Mutating an antibody Fv against the Gts1 Arf-GAP domain

The starting design is an antibody Fv that sits mostly on loops of the Arf-GAP domain of Saccharomyces cerevisiae Gts1. All structures and binding effects here come from computation rather than measurement.

Target: DRELKELINSSENANKCGECGNFYPTWCSVNLGVFLCGRCASVHRKVFGSRDDDAFSNVKSLSMDRWTREDIDELVSLGGNKGNARFWNPKNVPFPFDGDDDKAIVEHYIRDKYILGKFRYDEIKPED

Starting Fv: VH: QVQLQESGPGLVKPSETLSLTCTVSGFITDDDYDHWVRQAPGKGLEWLGVIDLGAGAIYNTPFTSRLTISVDTSKNQFSLKLSSVTAADTAVYYCARELYTFLIHWGQGTLVTVSS VL: EIVLTQSPDFQSVTPKEKVTITCRASQSVDTNLHWYQQKPDQSPKLLIKHASILASGIPSRFSGSGSGTDFTLTINSLEAEDAATYYCQQSELDSMTFGQGTKLEIK

In silico complex, binder last:
């Protein structure tokens, strides 16, 4: 618990949602290495929960789910929010703030980012 | 779509506790960051604090000893209690809902006067 | 705490003129700076989000610019209904702050 609070407040994470920048994220995608506010966590659950393939976002609550040493070590190794941004969004495509309260626009952004890999610089093109 | 409405007594005596409720037309979920902001007559906007179901309440520093913000999800309400009020706490009190760090939905505001 | 200082405090303006209001932050807020309009006896209304993005339903005569510490709200051709007080608000830190306000009146 103390270690998790130190990690969230570190410069890598800045106590912010790694998608939209809201303070006080209460969720985390452990395998994607990103802290999430409730709204963005809901989008992750929907985008990844509706798929038939192996794409996955292991969304955990910071307060209600059990956190193992392995979870914390994985987050540290992935570099947290900054590591997530370097890997998945090196093109620095902005979060769609202009969508107002429309979650479908955020769902499209999250799908583009993690499912389609559109924000990465690919040296090899894995899909057709 | 989302509507917020403040309610509570408009007159509070000095040294007593100011108590207000904001009723939300939809649900309060862990997606929601809900704020209190006030405005003294003829003055600017002053942020008081925010509540989220998961993170709890965060208060503006001058108010940490006197302010409690709480939520009742069964009634779709969040509330403000400000203790030990003085005339300096006379203001219009607004509830507001945050989206992506800006306040997109505001209540109509309710004037609270602190007077003997 | 981040202090936001607006200029001017008050301005009396003629319809159709271009109006510029500034907001200066005591430390960098990147683009985490928002603008609100408050007409007399009304709640504030969001105008500009994240320095430069026009909120839904806001006329295109409003625009915002800036990053870091210096921000500008511009009204390109003032309309009579734009008489209001304008506030900037930062969300770089977890404790929001507002500028002191800029009141515009129509001559």
């Amino acid at each position: 618990d103390r270690e998790l609070k130190e990690l969230i407040n570190s410069s890598e994470n800045a106590n912010k949602c790694g998608e939209c920048g809201n303070f006080y994220p209460t969720w985390c995608s452990v395998n994607l290495g990103v802290f999430l506010c409730g709204r963005c966590a809901s989008v992750h659950r929907k985008v990844f929960g509706s798929r038939d393939d192996d794409a996955f976002s292991n969304v955990k609550s910071l307060s209600m789910d059990r956190w193992t040493r392995e979870d914390i070590d994985e987050l540290v190794s992935l570099g947290g929010n900054k590591g997530n941004a370097r890997f998945w969004n090196p093109k620095n495509v902005p979060f769609p703030f202009d969508g107002d309260d429309d979650k479908a626009i955020v769902e499209h952004y999250i799908r583009d980012k993690y499912i389609l890999g559109k924000f990465r610089y690919d040296e090899i093109k894995p899909e057709d | 779509q989302v509507q917020l409405q403040e309610s509570g007594p408009g007159l509070v005596k000095p040294s007593e506790t100011l108590s207000l409720t904001c009723t939300v037309s939809g649900f309060i979920t862990d997606d929601d960051y809900d704020h209190w902001v006030r405005q003294a007559p003829g003055k600017g906007l002053e942020w008081l604090g925010v509540i989220d179901l998961g993170a709890g309440a965060i208060y503006n520093t001058p108010f940490t000893s006197r302010l409690t913000i709480s939520v009742d999800t069964s009634k779709n309400q969040f509330s403000l209690k400000l203790s030990s009020v003085t005339a300096a706490d006379t203001a219009v009190y607004y509830c507001a809902r945050e989206l992506y760090t800006f306040l997109i939905h505001w209540g109509q505001g309710t004037l609270v006067t602190v007077s003997s | 705490e981040i202090v936001l200082t607006q200029s001017p405090d008050f301005q009396s303006v003629t319809p159709k003129e271009k109006v510029t209001i500034t907001c200066r932050a005591s430390q960098s807020v990147d683009t985490n700076l928002h603008w609100y309009q408050q007409k007399p006896d009304q709640s504030p209304k969001l105008l500009i989000k994240h320095a430069s993005i026009l909120a839904s339903g806001i006329p295109s005569r409003f625009s915002g610019s800036g990053s870091g510490t210096d921000f500008t709200l511009t009204i390109n051709s003032l309309e009579a209904e734009d008489a209001a007080t304008y506030y900037c608000q930062q969300s770089e830190l977890d404790s929001m702050t507002f500028g002191q306000g800029t009141k515009l009146e129509i001559k």

Numbering is sequential along each chain. Antibody residues carry HC (heavy chain) or LC (light chain), and all others are the target's. CDR-H3 sits centrally, with HC Tyr100 against Cys20, Arg39, Phe95 and Phe97, while the light chain covers Phe23, Tyr24 and the Phe97 loop. Each round mutates the best design so far, called the reference.

Round 1 tries HC F102Y and LC E92D. HC Phe102 has no steady contact, and LC Glu92 forms a salt bridge with Lys16. Predicted binding is essentially unchanged, so neither is kept. HC Tyr102 hydrogen bonds to Asp100, while the shorter LC Asp92 loses Lys16 and rests on Phe23. Gain and loss may cancel.

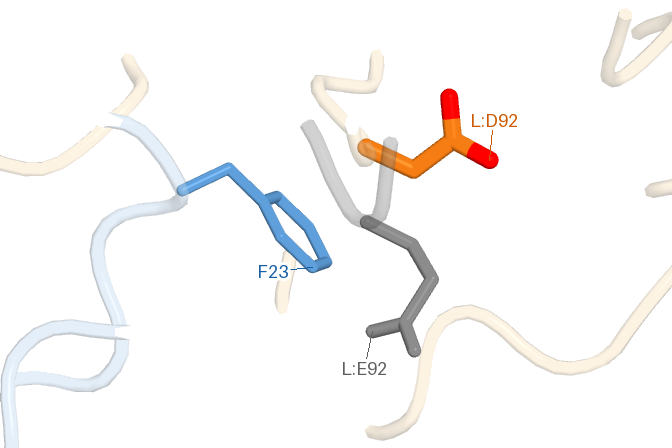
LC E92D near target Phe23, with the old binder overlaid on the new pose (old side chain gray, new orange, target blue). These views use one predicted model apiece and draw its polar contacts as dashes; only those that persist from model to model count as bonds in the text.

Round 2 combines HC D31L, HC L99Y and LC H50V. HC Asp31 touches Gly38 and Arg39 and pairs with Lys103, HC Leu99 meets Arg39, Asp100 and Asp101, and LC His50 lies on Phe97. Predicted binding is sharply reduced, and the reference stays. No reliable pose emerges, so lost charge pairing and crowding are only guesses.

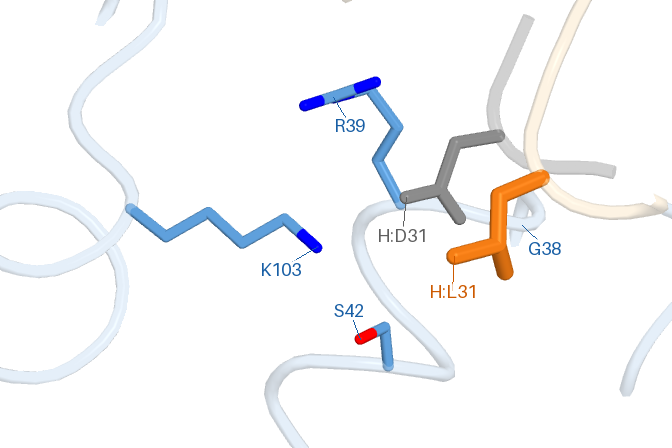
HC D31L with target Gly38, Arg39, Ser42 and Lys103.

Round 3 introduces HC E98Y, HC T101W and LC K49Y. HC Glu98 grazes Asn22, HC Thr101 rests on it, and LC Lys49 bonds to Asp100 and the Phe97 backbone. The set is predicted to destabilize the complex and is dropped. Both new HC rings hydrogen bond to Asn22, and LC Tyr49 keeps the backbone bond. Losing the Asp100 salt bridge may outweigh the added packing.

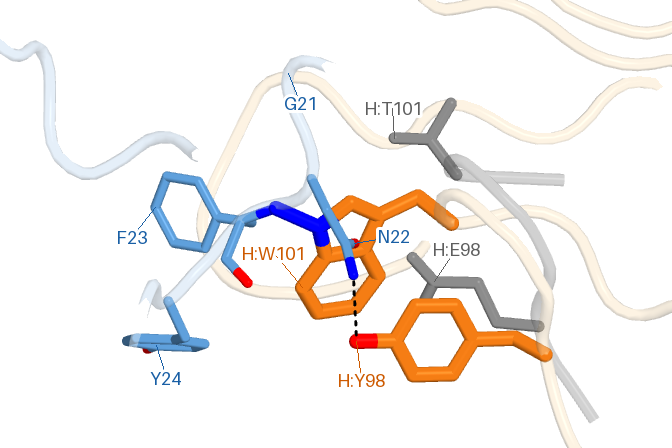
HC T101W and HC E98Y beside target Gly21 through Tyr24.

Round 4 makes LC S91F and LC L93N, at two positions that only brush Phe23. Predicted binding falls steeply, and both are discarded. The Fv cannot be placed with confidence, and the sparse original contacts do not explain why.

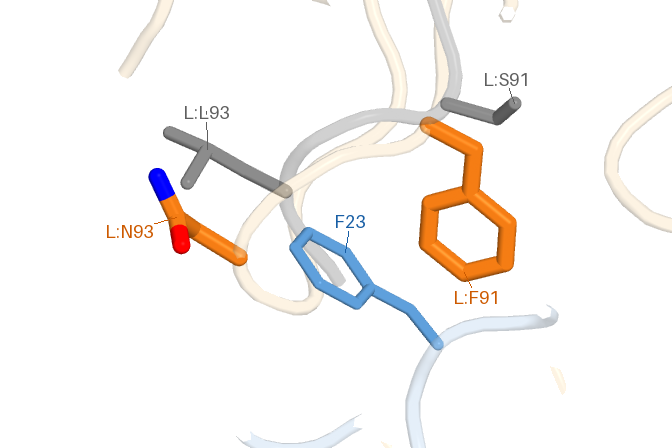
LC S91F and LC L93N near target Phe23, with the old binder overlaid on the new pose.

Round 5 brings HC D31T, HC G54L and HC T101H. HC Asp31 pairs with Lys103, HC Gly54 hardly reaches Thr26, and HC Thr101 contacts Asn22. Predicted binding is improved, making this the reference. HC Leu54 spreads over Thr26, Trp27 and Met64, and HC His101 bonds to the Gly21 and Asn22 backbone. HC Thr31 stays on Gly38 and Arg39 without the salt bridge. Added nonpolar burial and backbone bonding plausibly help, though their shares cannot be separated.

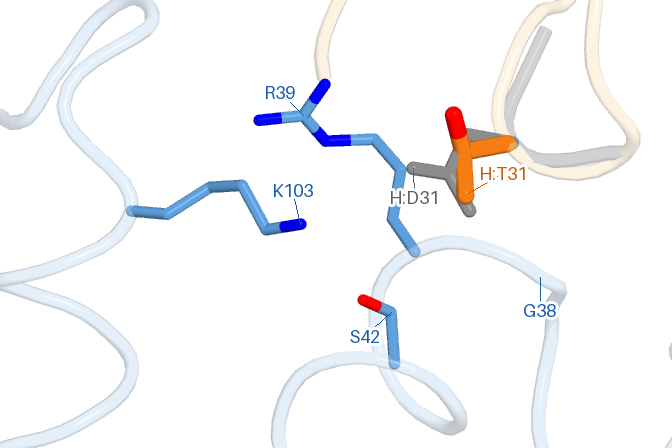
HC D31T with target Gly38, Arg39, Ser42 and Lys103.

Round 6 tests HC T31D and LC D94N. HC Thr31 sits on Gly38 and Arg39, while LC Asp94 lies against Phe23 and Tyr24, hydrogen bonding to the latter. The pair reduces predicted binding and is left behind. HC Asp31 regains Lys103, and LC Asn94 keeps both aromatic neighbors and bonds to Asn15, so the new contacts offer no clear explanation.

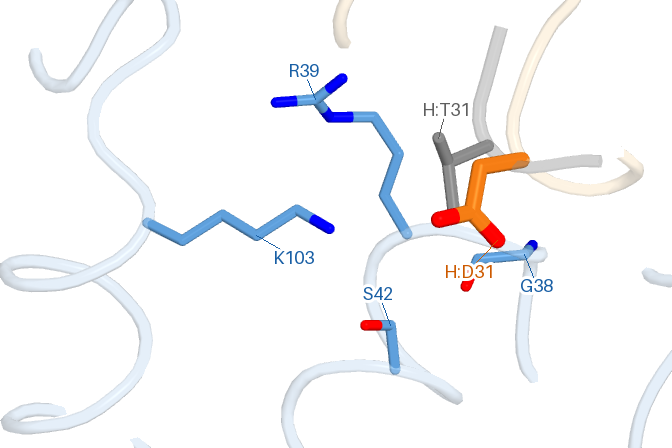
HC T31D with target Gly38, Arg39, Ser42 and Lys103.

Round 7 pairs HC Y33Q with HC L54T. HC Tyr33 skims Asn22, Cys37 and Gly38, and HC Leu54 covers Thr26, Trp27 and Met64. Predicted binding is reduced, so the reference holds. HC Thr54 retains only Thr26, and HC Gln33 just grazes Asn22. Smaller, more polar side chains probably bury less surface, but either mutation could be responsible.

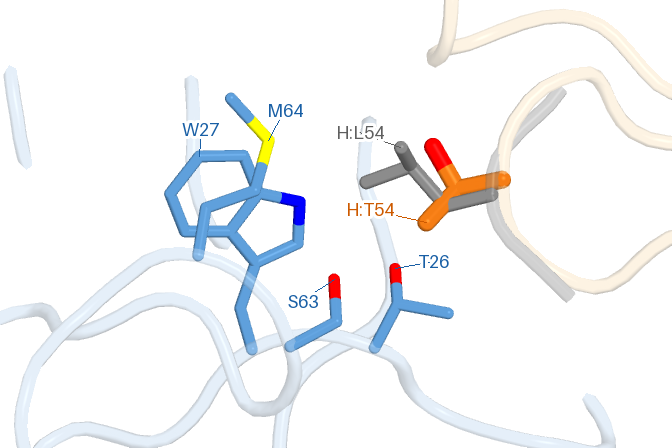
HC L54T with target Thr26, Trp27, Ser63 and Met64.

Round 8 tries HC Y100G and LC D94Q. HC Tyr100 nestles against Cys20, Phe95 and Phe97, and LC Asp94 holds Phe23 and Tyr24. These mutations are predicted to destabilize the complex greatly and are rejected. There is no trustworthy pose, but removing a central aromatic ring is a likely contributor.

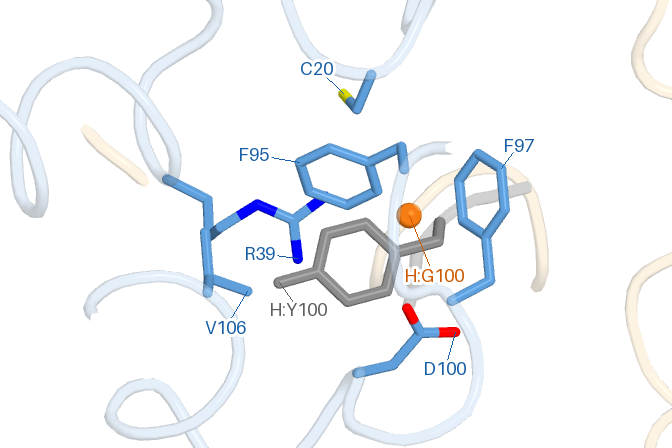
HC Y100G among target Cys20, Arg39, Phe95, Phe97, Asp100 and Val106.

Round 9 makes HC T31E and HC F102I. HC Thr31 contacts Gly38 and Arg39, and HC Phe102 lightly touches Phe97. The pair is predicted to stabilize the complex and joins the reference. HC Glu31 keeps that packing, hydrogen bonds to Ser42 and forms a salt bridge with Lys103. Glutamate's reach seems to suit these two helices. HC Ile102 has no steady contact but could act indirectly, since HC Glu98 and HC Tyr100 gain hydrogen bonds to Asn22 and Arg39, respectively.

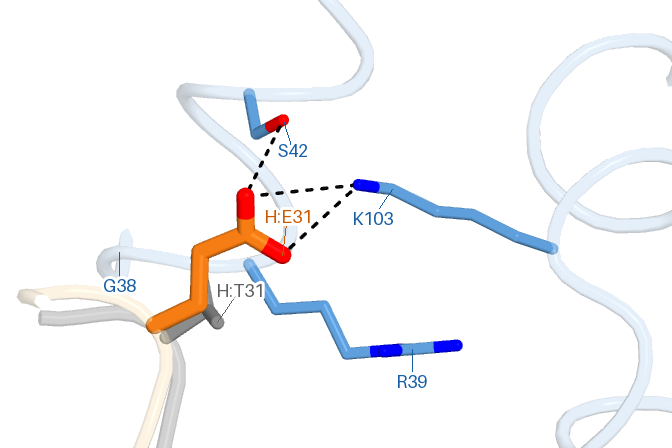
HC T31E with target Gly38, Arg39, Ser42 and Lys103.

Round 10 combines HC E31T, HC Y100D and LC D94I. The outgoing residues engage Ser42 and Lys103, the Phe95 and Phe97 patch, and Phe23 and Tyr24, respectively. Predicted binding is much reduced, and nothing carries forward. The pose is uncertain, though a carboxylate would probably fit poorly beside those phenylalanines and target Asp100.

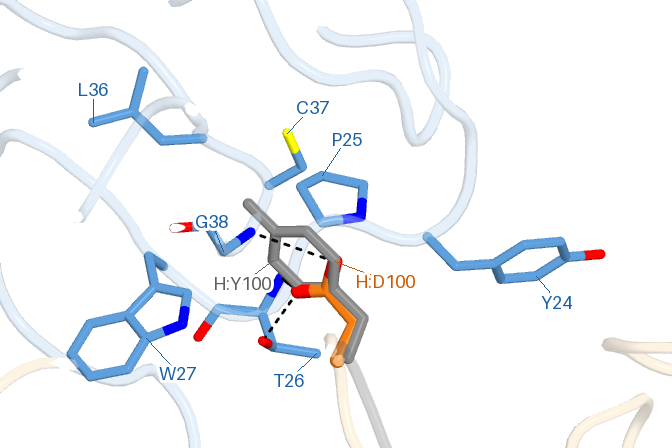
HC Y100D with target Tyr24 through Trp27 and Leu36 through Gly38, the old binder overlaid on the new pose.

Round 11 tests HC L54G and HC H101Q. HC Leu54 covers Thr26, Trp27 and Met64, and HC His101 now bonds to the Cys20 and Asn22 backbone. Predicted binding is about the same, so the reference stays. HC Gln101 preserves the Cys20 bond, while HC Gly54 gives up nearly all packing. Either the leucine matters less than its contacts suggest, or the glutamine compensates.

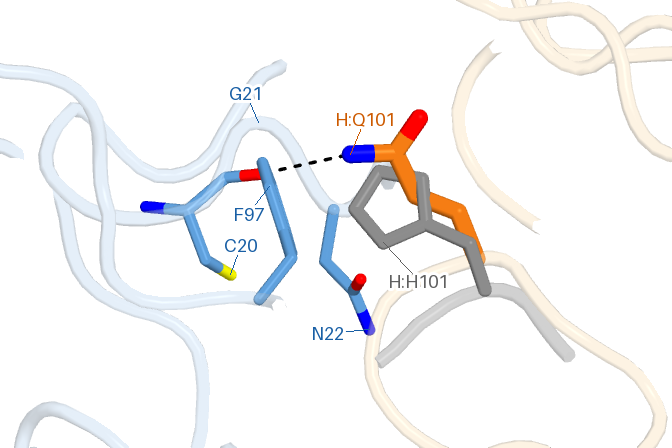
HC H101Q with target Cys20, Gly21, Asn22 and Phe97.

Round 12 introduces HC H101N and HC I104L. HC His101 lies along Cys20 to Asn22, and HC Ile104 has no steady partner. With predicted binding improved, this becomes the reference. HC Asn101 bonds to the Gly21 and Phe23 backbone and, through its own backbone, to Asn22. The compact amide appears to match this loop, although HC Leu104, just brushing Asp101, may contribute.

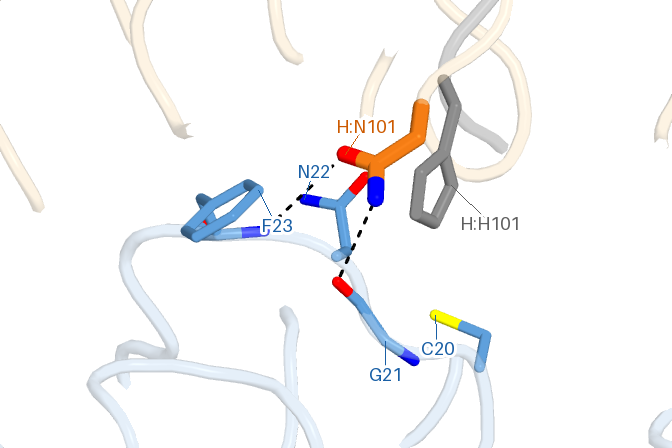
HC H101N beside target Cys20 through Phe23.

Round 13 brings HC Y33V, HC L99N and HC N101M. HC Tyr33 touches Cys37 and bonds to the Tyr24 backbone, HC Leu99 meets Arg39, Asp100 and Asp101, and HC Asn101 bonds along Gly21 to Phe23. The trio reduces predicted binding and is dropped. HC Val33 loses contact, HC Asn99 trades Arg39 for hydrogen bonds to the aspartates, and HC Met101 leans on Gly21, Asn22 and Phe97. Lost backbone bonding along Gly21 to Tyr24 is a plausible cost.

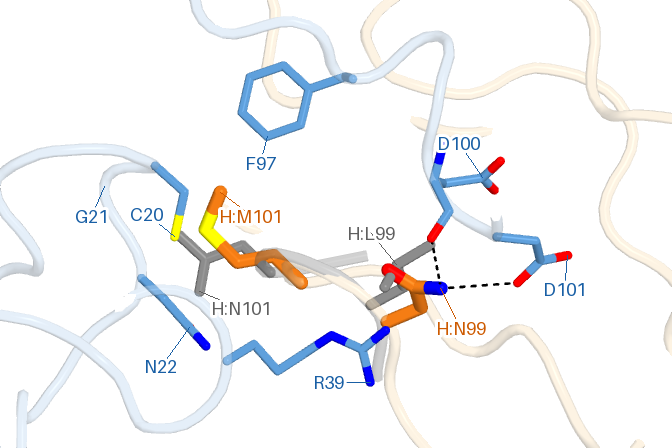
HC N101M and HC L99N with target Cys20 through Asn22, Arg39, Phe97, Asp100 and Asp101.

Round 14 pairs HC D30T with HC E98L. HC Asp30 skims Trp27 and Gly38, and HC Glu98 hydrogen bonds to Asn22. They are predicted to destabilize the complex, so neither is kept. HC Thr30 remains peripheral, HC Leu98 cannot make the Asn22 bond, and HC Asn101 loses its bonds to Gly21 and Asn22, suggesting a disturbed polar network.

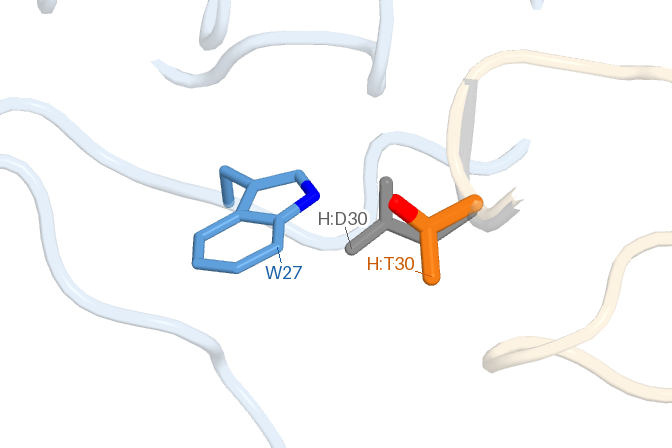
HC D30T near target Trp27.

Round 15 tries HC D52T, HC L54Y and HC E98S. HC Asp52 grazes Thr26, HC Leu54 covers Thr26, Trp27 and Met64, and HC Glu98 bonds to Asn22. Predicted binding is effectively unchanged, and the reference stands. HC Thr52 rests on Thr26, while HC Tyr54 touches Met64 and bonds through its backbone to Ser63. HC Ser98 loses Asn22, so that bond seems dispensable or offset by the other changes.

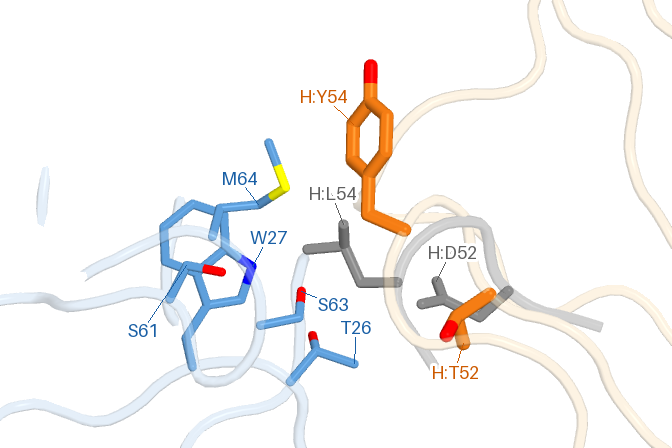
HC L54Y and HC D52T with target Thr26, Trp27, Ser61, Ser63 and Met64.

The best design overall comes from round 12 and carries HC D31E, G54L, T101N, F102I and I104L. Its interface is confidently modelled, and predicted binding is greatly improved over the start.

Final Fv: VH: QVQLQESGPGLVKPSETLSLTCTVSGFITDEDYDHWVRQAPGKGLEWLGVIDLLAGAIYNTPFTSRLTISVDTSKNQFSLKLSSVTAADTAVYYCARELYNILLHWGQGTLVTVSS VL: EIVLTQSPDFQSVTPKEKVTITCRASQSVDTNLHWYQQKPDQSPKLLIKHASILASGIPSRFSGSGSGTDFTLTINSLEAEDAATYYCQQSELDSMTFGQGTKLEIK

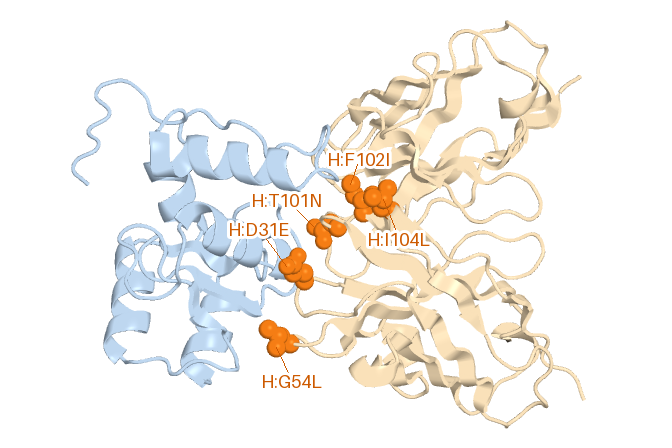
The final complex, with the target pale blue, the binder pale orange and side chains that differ from the start as orange spheres.

For this target, the predictions favor an aromatic ring at HC 100 against Phe95 and Phe97, a compact hydrogen bonding residue at HC 101 along the Gly21 to Phe23 backbone, and glutamate at HC 31 reaching Ser42 and Lys103. Leucine at HC 54 covers Trp27 and Met64, although glycine and tyrosine are tolerated alongside other mutations. The predictions also favor retaining HC Tyr33, HC Leu99, LC Lys49 opposite Asp100, and LC Asp94 on Tyr24. Since mutations always come in groups, these assignments are inferences. The changes that look best avoided are removing the HC 100 ring, putting bulky hydrophobic residues at HC 98 or HC 101, and combining LC S91F with LC L93N.